The target is an HMA domain-containing protein from Negativicutes.

Target sequence: MCKDCGCGLAESTTHLQFFVKGYTEENAAAVEKALLGLPGVLYVHIHTHDGETTVDYDPAKTKMTELIAAFAAHGLSAEL

Starting nanobody, numbered sequentially rather than by an antibody scheme: QVQLVESGGGLVQPGGSLRLSCAASGFSFRILAMGWYRQAPGKQRELVARFKDDGDTLYADSVKGRFTISGDNAKNTVYLQMNSLKPEDTAVYYCNAYVRDLINPSRFGGYWGQGTQVTVSS

A model of the two together, with the target as the first chain:
């Protein structure tokens, strides 16, 4: 691991794009915060108007089941 | 390839203010998001604030109304204005950036700064 240089390792980053029904501004913000709190989640982008969702994560640190659980905790379903 | 340099941490009394800065440097990258996480001793790292390249912002509930994140896309820099500081805000603050490689545009990378200490104490 590169110490104190801020460099990223060449890692296996998984890039997911999918649609979610039922976003509100409130639950979208809440689920984004929950996802970004997971140790391997690097990027989240949510389009509340059409449901388009992007999650980039390191599968060595965060599992897909944790992503699905975060959506479910906010009453949403990630169709991965 | 991308380096993040934080500045602006320090010791401040409760109720005081600090402004953190984080500048990203390197070659041929586009920042998609920048933000701040913090970690106090014995605690897990937590999200503080996130700033996206489209101007969207996101805040942890514990800092909402007191902290403001802003960005200068032309300088690849994000700022965290921290007002009404409390002893509970004491932590190492880490800058984070998520970037797209412009030479190899299918590649993305997450980068972290080395951290800057913020101490709120009488």
């Amino acid at each position: 691991m590169c110490k104190d240089c801020g460099c990223g390792l060449a890692e296996s980053t998984t890039h997911l794009q999918f649609f979610v029904k039922g976003y509100t501004e409130e639950n979208a913000a809440a689920v984004e915060k929950a996802l970004l709190g997971l140790p391997g989640v690097l990027y989240v982008h949510i389009h509340t108007h059409d449901g388009e969702t992007t999650v980039d994560y390191d599968p060595a640190k965060t599992k897909m089941t944790e992503l699905i659980a975060a959506f479910a905790a906010h009453g949403l379903s990630a169709e991965l | 390839q991308v380096q993040l340099v934080e500045s602006g941490g320090g010791l401040v009394q409760p109720g005081g203010s600090l402004r953190l800065s984080c500048a990203a440097s390197g070659f041929s990258f586009r920042i998609l998001a920048m933000g701040w996480y913090r970690q106090a001793p014995g605690k897990q790292r937590e999200l503080v604030a996130r700033f996206k390249d489209d101007g969207d912002t996101l805040y942890a509930d514990s800092v909402k109304g007191r902290f403001t994140i802003s960005g200068d896309n032309a300088k690849n820099t994000v700022y965290l204005q921290m007002n009404s500081l409390k002893p509970e805000d004491t932590a190492v603050y880490y800058c984070n950036a998520y970037v797209r490689d412009l030479i190899n545009p299918s590649r993305f990378g997450g980068y972290w700064g080395q951290g800057t200490q913020v101490t709120v104490s009488s």

None of these binders has been made or tested, and all structures and binding effects described here are predictions.

## Round 1: Two CDR3 tyrosines

With p.Tyr98Leu and p.Tyr111Leu in the binder, predicted affinity falls sharply, and no reliable binding pose emerges. In the starting design, Tyr98 rests against target Leu42, Tyr43 and Asp56 and hydrogen-bonds to Asp56, while Tyr111 lies against target Gly6. Leucine has neither the ring nor the hydroxyl, although the two losses cannot be separated here.

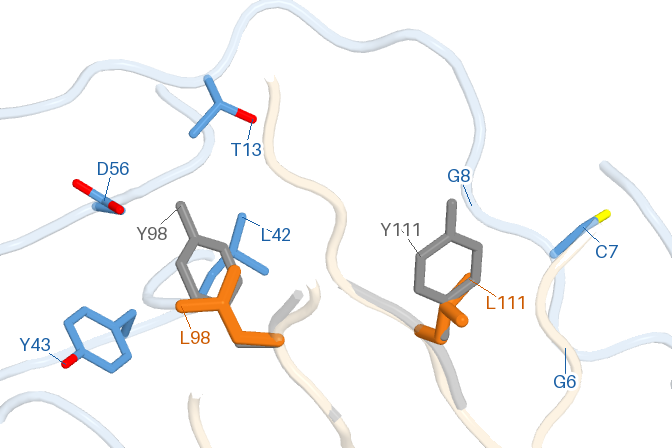
Changes p.Tyr98Leu and p.Tyr111Leu are overlaid on the earlier pose near target Gly6, Leu42, Tyr43 and Asp56, with old side chains gray, new ones orange and target residues blue. Dashes in these pictures mark polar contacts in a single prediction; only those that persist from model to model count as bonds in the text.

## Round 2: Position 111

The single change p.Tyr111Asn makes predicted affinity fall. The smaller, polar asparagine loses the contact with target Gly6 and finds no lasting replacement, which may contribute. The starting design remains the current lead.

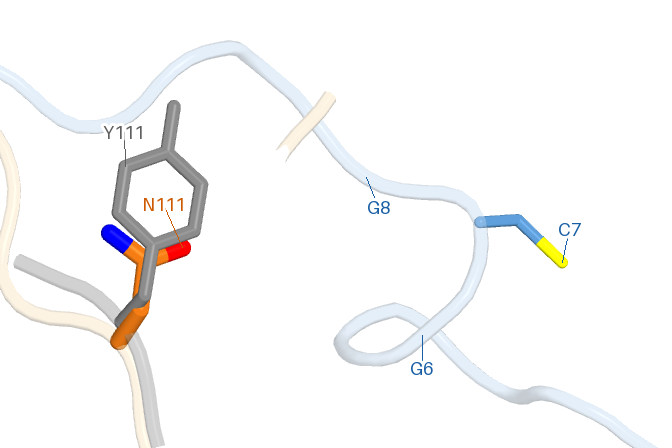
Change p.Tyr111Asn is shown near target Gly6, Cys7 and Gly8.

## Round 3: All three CDRs

Combining p.Ala33Leu, p.Asp54Glu and p.Gly110Ala brings a large fall in predicted affinity. Originally, Ala33 in CDR1 sits against target Tyr43, Asp54 in CDR2 grazes His45, and Gly110 in CDR3 grazes Gly8. Each replacement is larger, but without a dependable pose no particular clash can be identified.

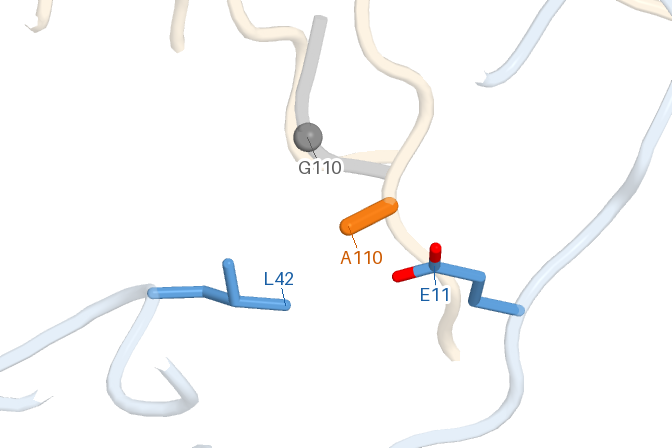
Change p.Gly110Ala is shown with target Glu11 and Leu42.

## Round 4: Positions 58, 59 and 98

Under p.Leu58Ala, p.Tyr59His and p.Tyr98Trp, predicted affinity falls steeply and the pose becomes uncertain. In the current lead, Leu58 in CDR2 covers Ala29, Glu32 and Lys33 on a target helix, and the backbone of Tyr59 hydrogen-bonds to Lys33. Alanine offers that helix less nonpolar surface, and tryptophan lacks the hydroxyl that Tyr98 offers target Asp56. Either could matter.

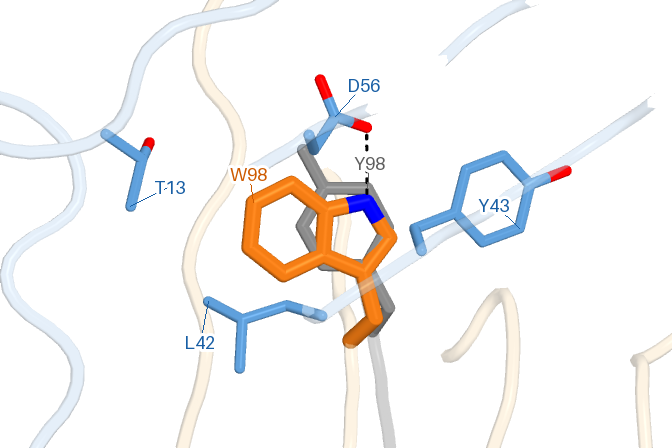
Change p.Tyr98Trp is shown with target Thr13, Leu42, Tyr43 and Asp56.

## Round 5: Positions 32, 33 and 58

This round introduces p.Leu32Phe, p.Ala33Ser and p.Leu58Phe. Predicted affinity falls far, again without a reliable pose. Binder Leu32 and Ala33 both lie against target Tyr43, and Leu58 lies against the helix. Rigid rings may fit these surfaces poorly, or serine may be too polar, but no change is isolated.

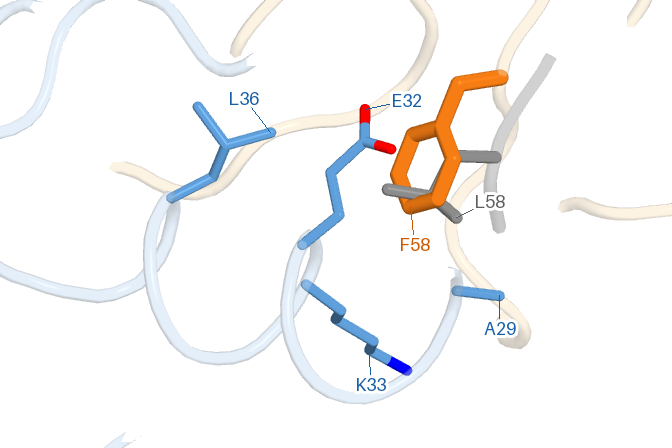
Change p.Leu58Phe is shown with target Ala29, Glu32, Lys33 and Leu36.

## Round 6: Position 109

With p.Gly109Ser in CDR3, predicted affinity rises, and the variant becomes the current lead. The contacts do not explain why, since neither residue touches the target consistently. Serine may restrict the loop's flexibility. Binder Tyr111 also leaves target Gly6, so that contact appears dispensable and is probably not the whole explanation for round 2.

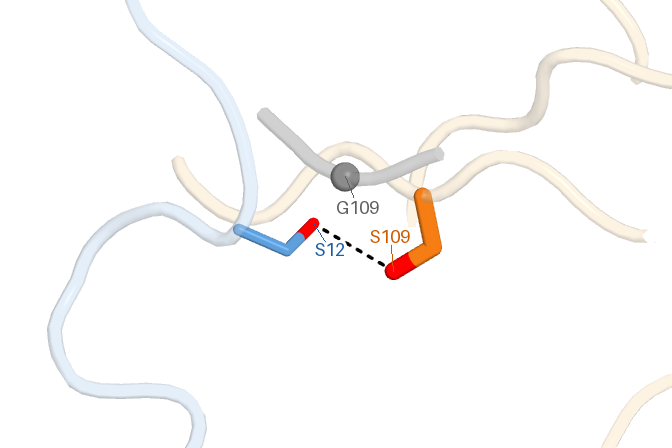
Change p.Gly109Ser is shown near target Ser12.

## Round 7: Positions 52, 106 and 110

Predicted affinity falls when p.Lys52Thr, p.Ser106Gly and p.Gly110Ala are combined. Lys52 in CDR2 forms a salt bridge with target Glu32 and hydrogen-bonds to His45 and the Val44 backbone. The short, neutral threonine only brushes His45, a plausible source of the loss.

Position 106 has no lasting contact either way, while Ala110 settles against target Leu42. As the pose shifts, binder Asp54 gains a hydrogen bond to His45, and framework Tyr37 loses its bond to the target's Leu36 backbone.

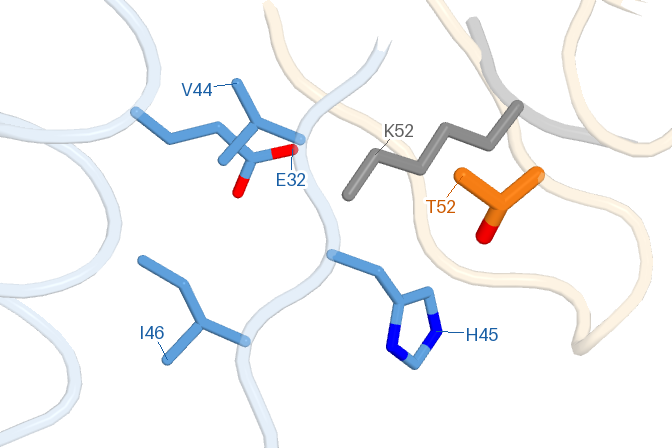
Change p.Lys52Thr is shown with target Glu32, Val44, His45 and Ile46.

## Round 8: Positions 33 and 106

Pairing p.Ala33Met with p.Ser106Gly gives a large rise in predicted affinity, and both changes enter the current lead. Met33 meets target Tyr43, as alanine does, but in a shifted pose. Its long, flexible, sulfur-containing side chain may fit the aromatic ring more closely. Gly106 makes no persistent contact, yet it could reshape CDR3, so the gain belongs to the pair.

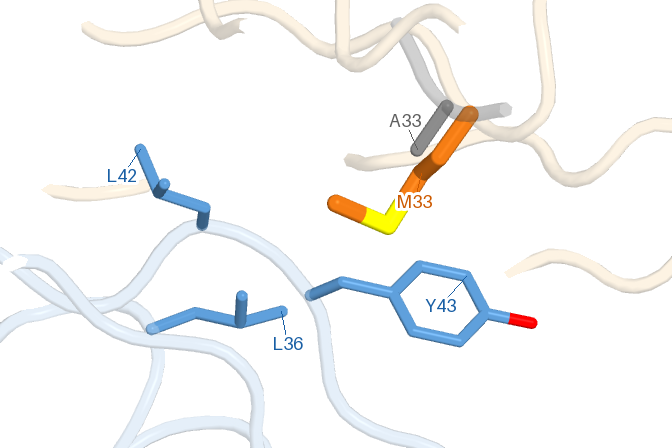
Change p.Ala33Met is shown with target Leu36, Leu42 and Tyr43.

## Round 9: Positions 107 and 110

Adding p.Arg107His and p.Gly110Thr makes predicted affinity fall sharply. Binder Arg107 lies against target Glu11 and forms a salt bridge with it, whereas the shorter, mostly neutral histidine loses touch. Thr110 meets target Leu42, the pose moves, and binder Tyr111 reaches target Gly8. These new contacts apparently do not make up for the lost charge pair or the displacement.

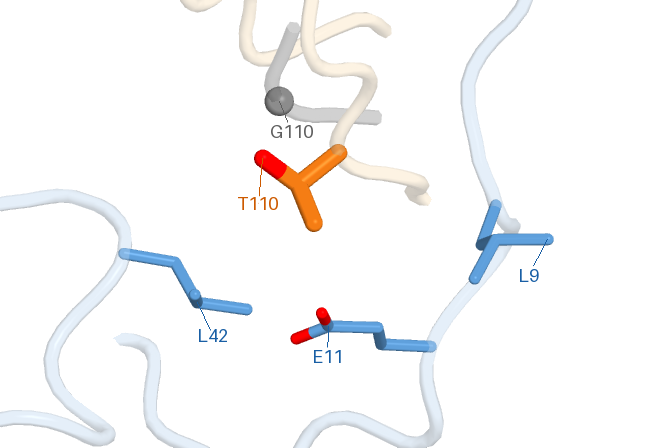
Change p.Gly110Thr is shown with target Leu9, Glu11 and Leu42.

## Round 10: Position 59

After p.Tyr59Trp alone, predicted affinity falls. The hydrogen bond to target Lys33 survives, as it comes from the binder's backbone, so the contacts leave the result unexplained. The pose does shift, perhaps to accommodate the larger ring.

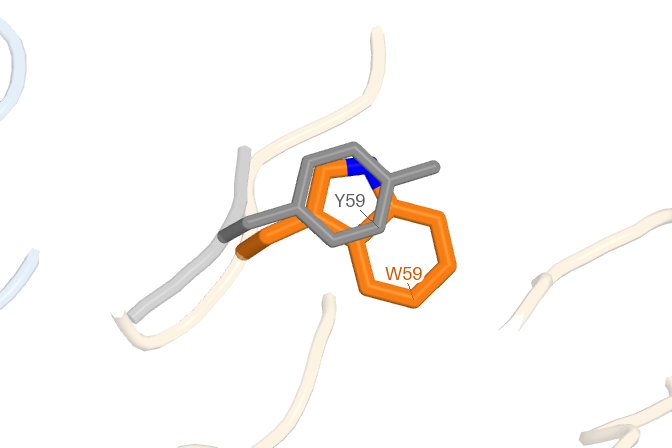
Change p.Tyr59Trp is shown with no target residue close enough to draw.

## Round 11: Positions 33 and 110

The changes p.Met33Ala and p.Gly110Asp lead to a steep fall in predicted affinity and an unresolved pose. The first shortens the side chain facing target Tyr43, and the second puts a charge near nonpolar Leu42. Because earlier designs with Ala33 do adopt a pose, the reversion alone seems unlikely to explain everything.

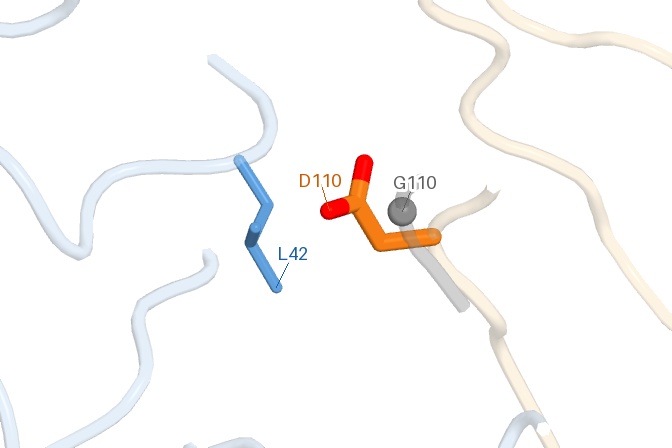
Change p.Gly110Asp is shown beside target Leu42.

## Round 12: Position 110

On its own, p.Gly110His causes a large fall in predicted affinity. Glycine has no regular target contact in the current lead, while histidine presses against target Leu42 and the pose shifts. An added contact is therefore not necessarily a gain. This position may need glycine's small size or its backbone freedom.

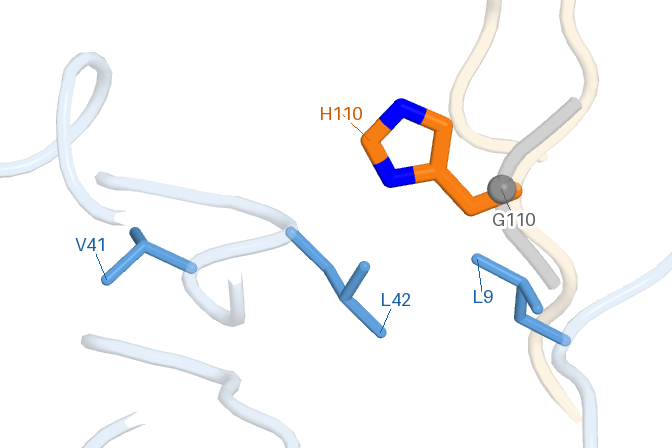
Change p.Gly110His is shown with target Leu9, Val41 and Leu42.

## Round 13: Positions 30, 32 and 108

Predicted affinity rises with p.Arg30Ser, p.Leu32Met and p.Phe108Arg, and all three are carried forward. Met32 rests against target Tyr43, which Leu32 now only skims. Arg108 replaces the phenylalanine's glancing contact at target Thr13 with a salt bridge to Asp56. Position 30 stays clear of the target, and binder Arg50 loses its contact with target Leu36. Closer packing and the new charge pair are both plausible contributors.

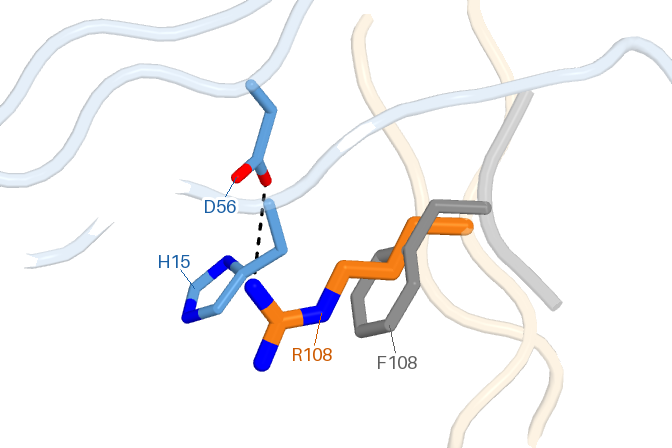
Change p.Phe108Arg is shown with target His15 and Asp56.

## Round 14: Positions 52, 58 and 110

With p.Lys52Phe, p.Leu58Ser and p.Gly110Tyr, predicted affinity falls greatly, and the binder docks differently. Phe52 lies against target Lys33 and Leu36, giving up the lysine's salt bridge, hydrogen bonds and contact with Tyr43. Ser58 leaves the helix. Tyr110 reaches target Tyr43 and Val44 and hydrogen-bonds to the Val44 backbone, but this seems a poor exchange for the CDR2 contacts.

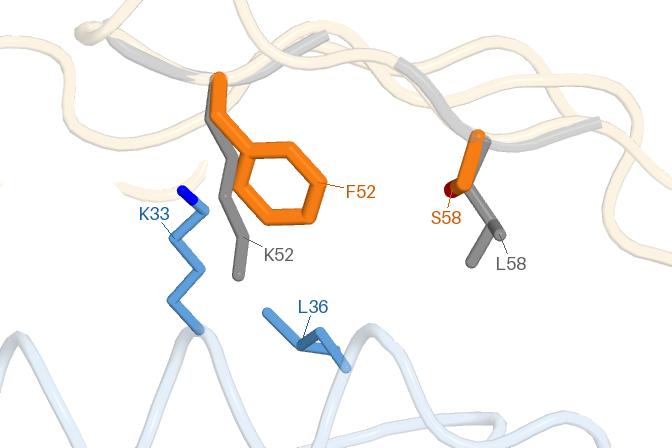
Changes p.Lys52Phe and p.Leu58Ser are shown near target Lys33 and Leu36, with the old binder overlaid on the new pose.

## Round 15: Positions 50 and 110

Introducing p.Arg50Phe and p.Gly110Glu makes predicted affinity fall sharply, leaving no trustworthy pose. Arg50 in CDR2 of the current lead forms a salt bridge with target Glu32, which phenylalanine cannot do. Glutamate also adds bulk and charge at position 110, so either change could be responsible.

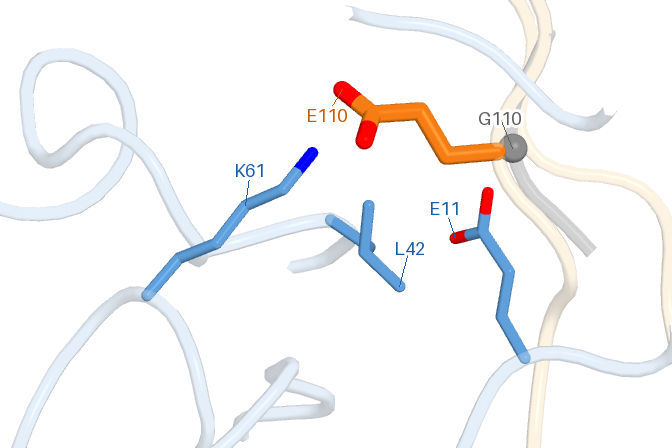
Change p.Gly110Glu is overlaid on the earlier pose with target Glu11, Leu42 and Lys61.

## Round 16: Positions 52, 58 and 59

Together, p.Lys52Arg, p.Leu58Tyr and p.Tyr59Trp produce a large fall in predicted affinity. Arg52 retains target Tyr43 and His45 but loses the Glu32 salt bridge and the bond to the Val44 backbone, which suggests that shape matters as well as charge. Tyr58 keeps only target Ala29, Trp59 loses its bond to Lys33, and binder Asp61 loses its salt bridge to the same lysine. Although Met33 gains a contact with target Leu36, the hold on the helix appears loosened.

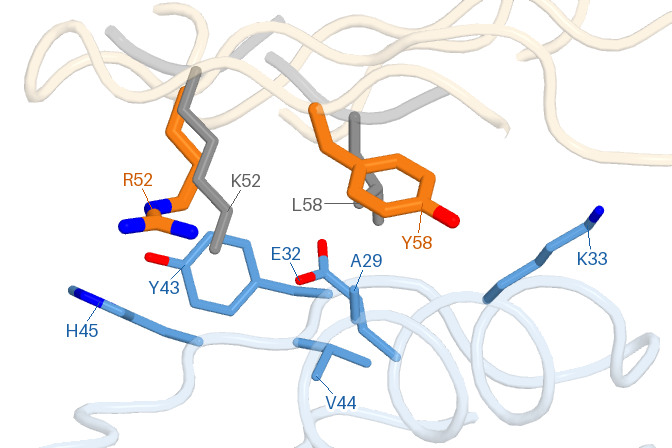
Changes p.Lys52Arg and p.Leu58Tyr are shown with target Ala29, Glu32, Lys33, Tyr43, Val44 and His45.

## The resulting design

The best design comes from round 13 and carries p.Arg30Ser, p.Leu32Met, p.Ala33Met, p.Ser106Gly, p.Phe108Arg and p.Gly109Ser. Its predicted affinity is far above that of the starting nanobody, and its interface is modelled with confidence.

Final sequence: QVQLVESGGGLVQPGGSLRLSCAASGFSFSIMMMGWYRQAPGKQRELVARFKDDGDTLYADSVKGRFTISGDNAKNTVYLQMNSLKPEDTAVYYCNAYVRDLINPGRRSGYWGQGTQVTVSS

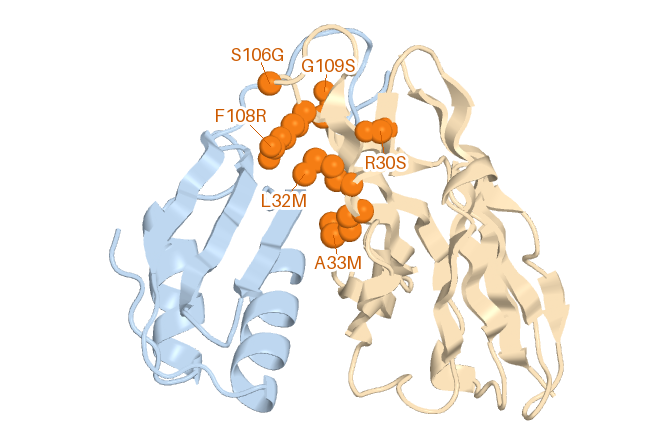
The final complex is shown with the target pale blue, the binder pale orange and side chains that differ from the start as orange spheres.

## What this target wants

On the target's strands, the predictions favor flexible nonpolar side chains against Tyr43, supplied by binder Met32 and Met33. They also favor Tyr98, whose ring covers Leu42 and Tyr43 while it hydrogen-bonds to Asp56, and a positive Arg108 paired with that aspartate.

On the helix, target Glu32 is matched by binder Arg50 and Lys52, with the lysine also bonding to Val44 and His45. Binder Leu58 and Leu47 provide aliphatic packing, and Tyr37 bonds to the target's Leu36 backbone. Target Lys33 is met by binder Asp61 and the Tyr59 backbone, despite the like charge of binder Lys64 nearby. Most of these preferences are inferred from contacts and combined changes.

Away from direct contact, the predictions favor Ser109, Gly110 and Tyr111 in CDR3. They argue against tryptophan at 59, against replacing Lys52 or Leu58, and against any side chain at 110, where every variant tried falls in predicted affinity, although only histidine is tried alone.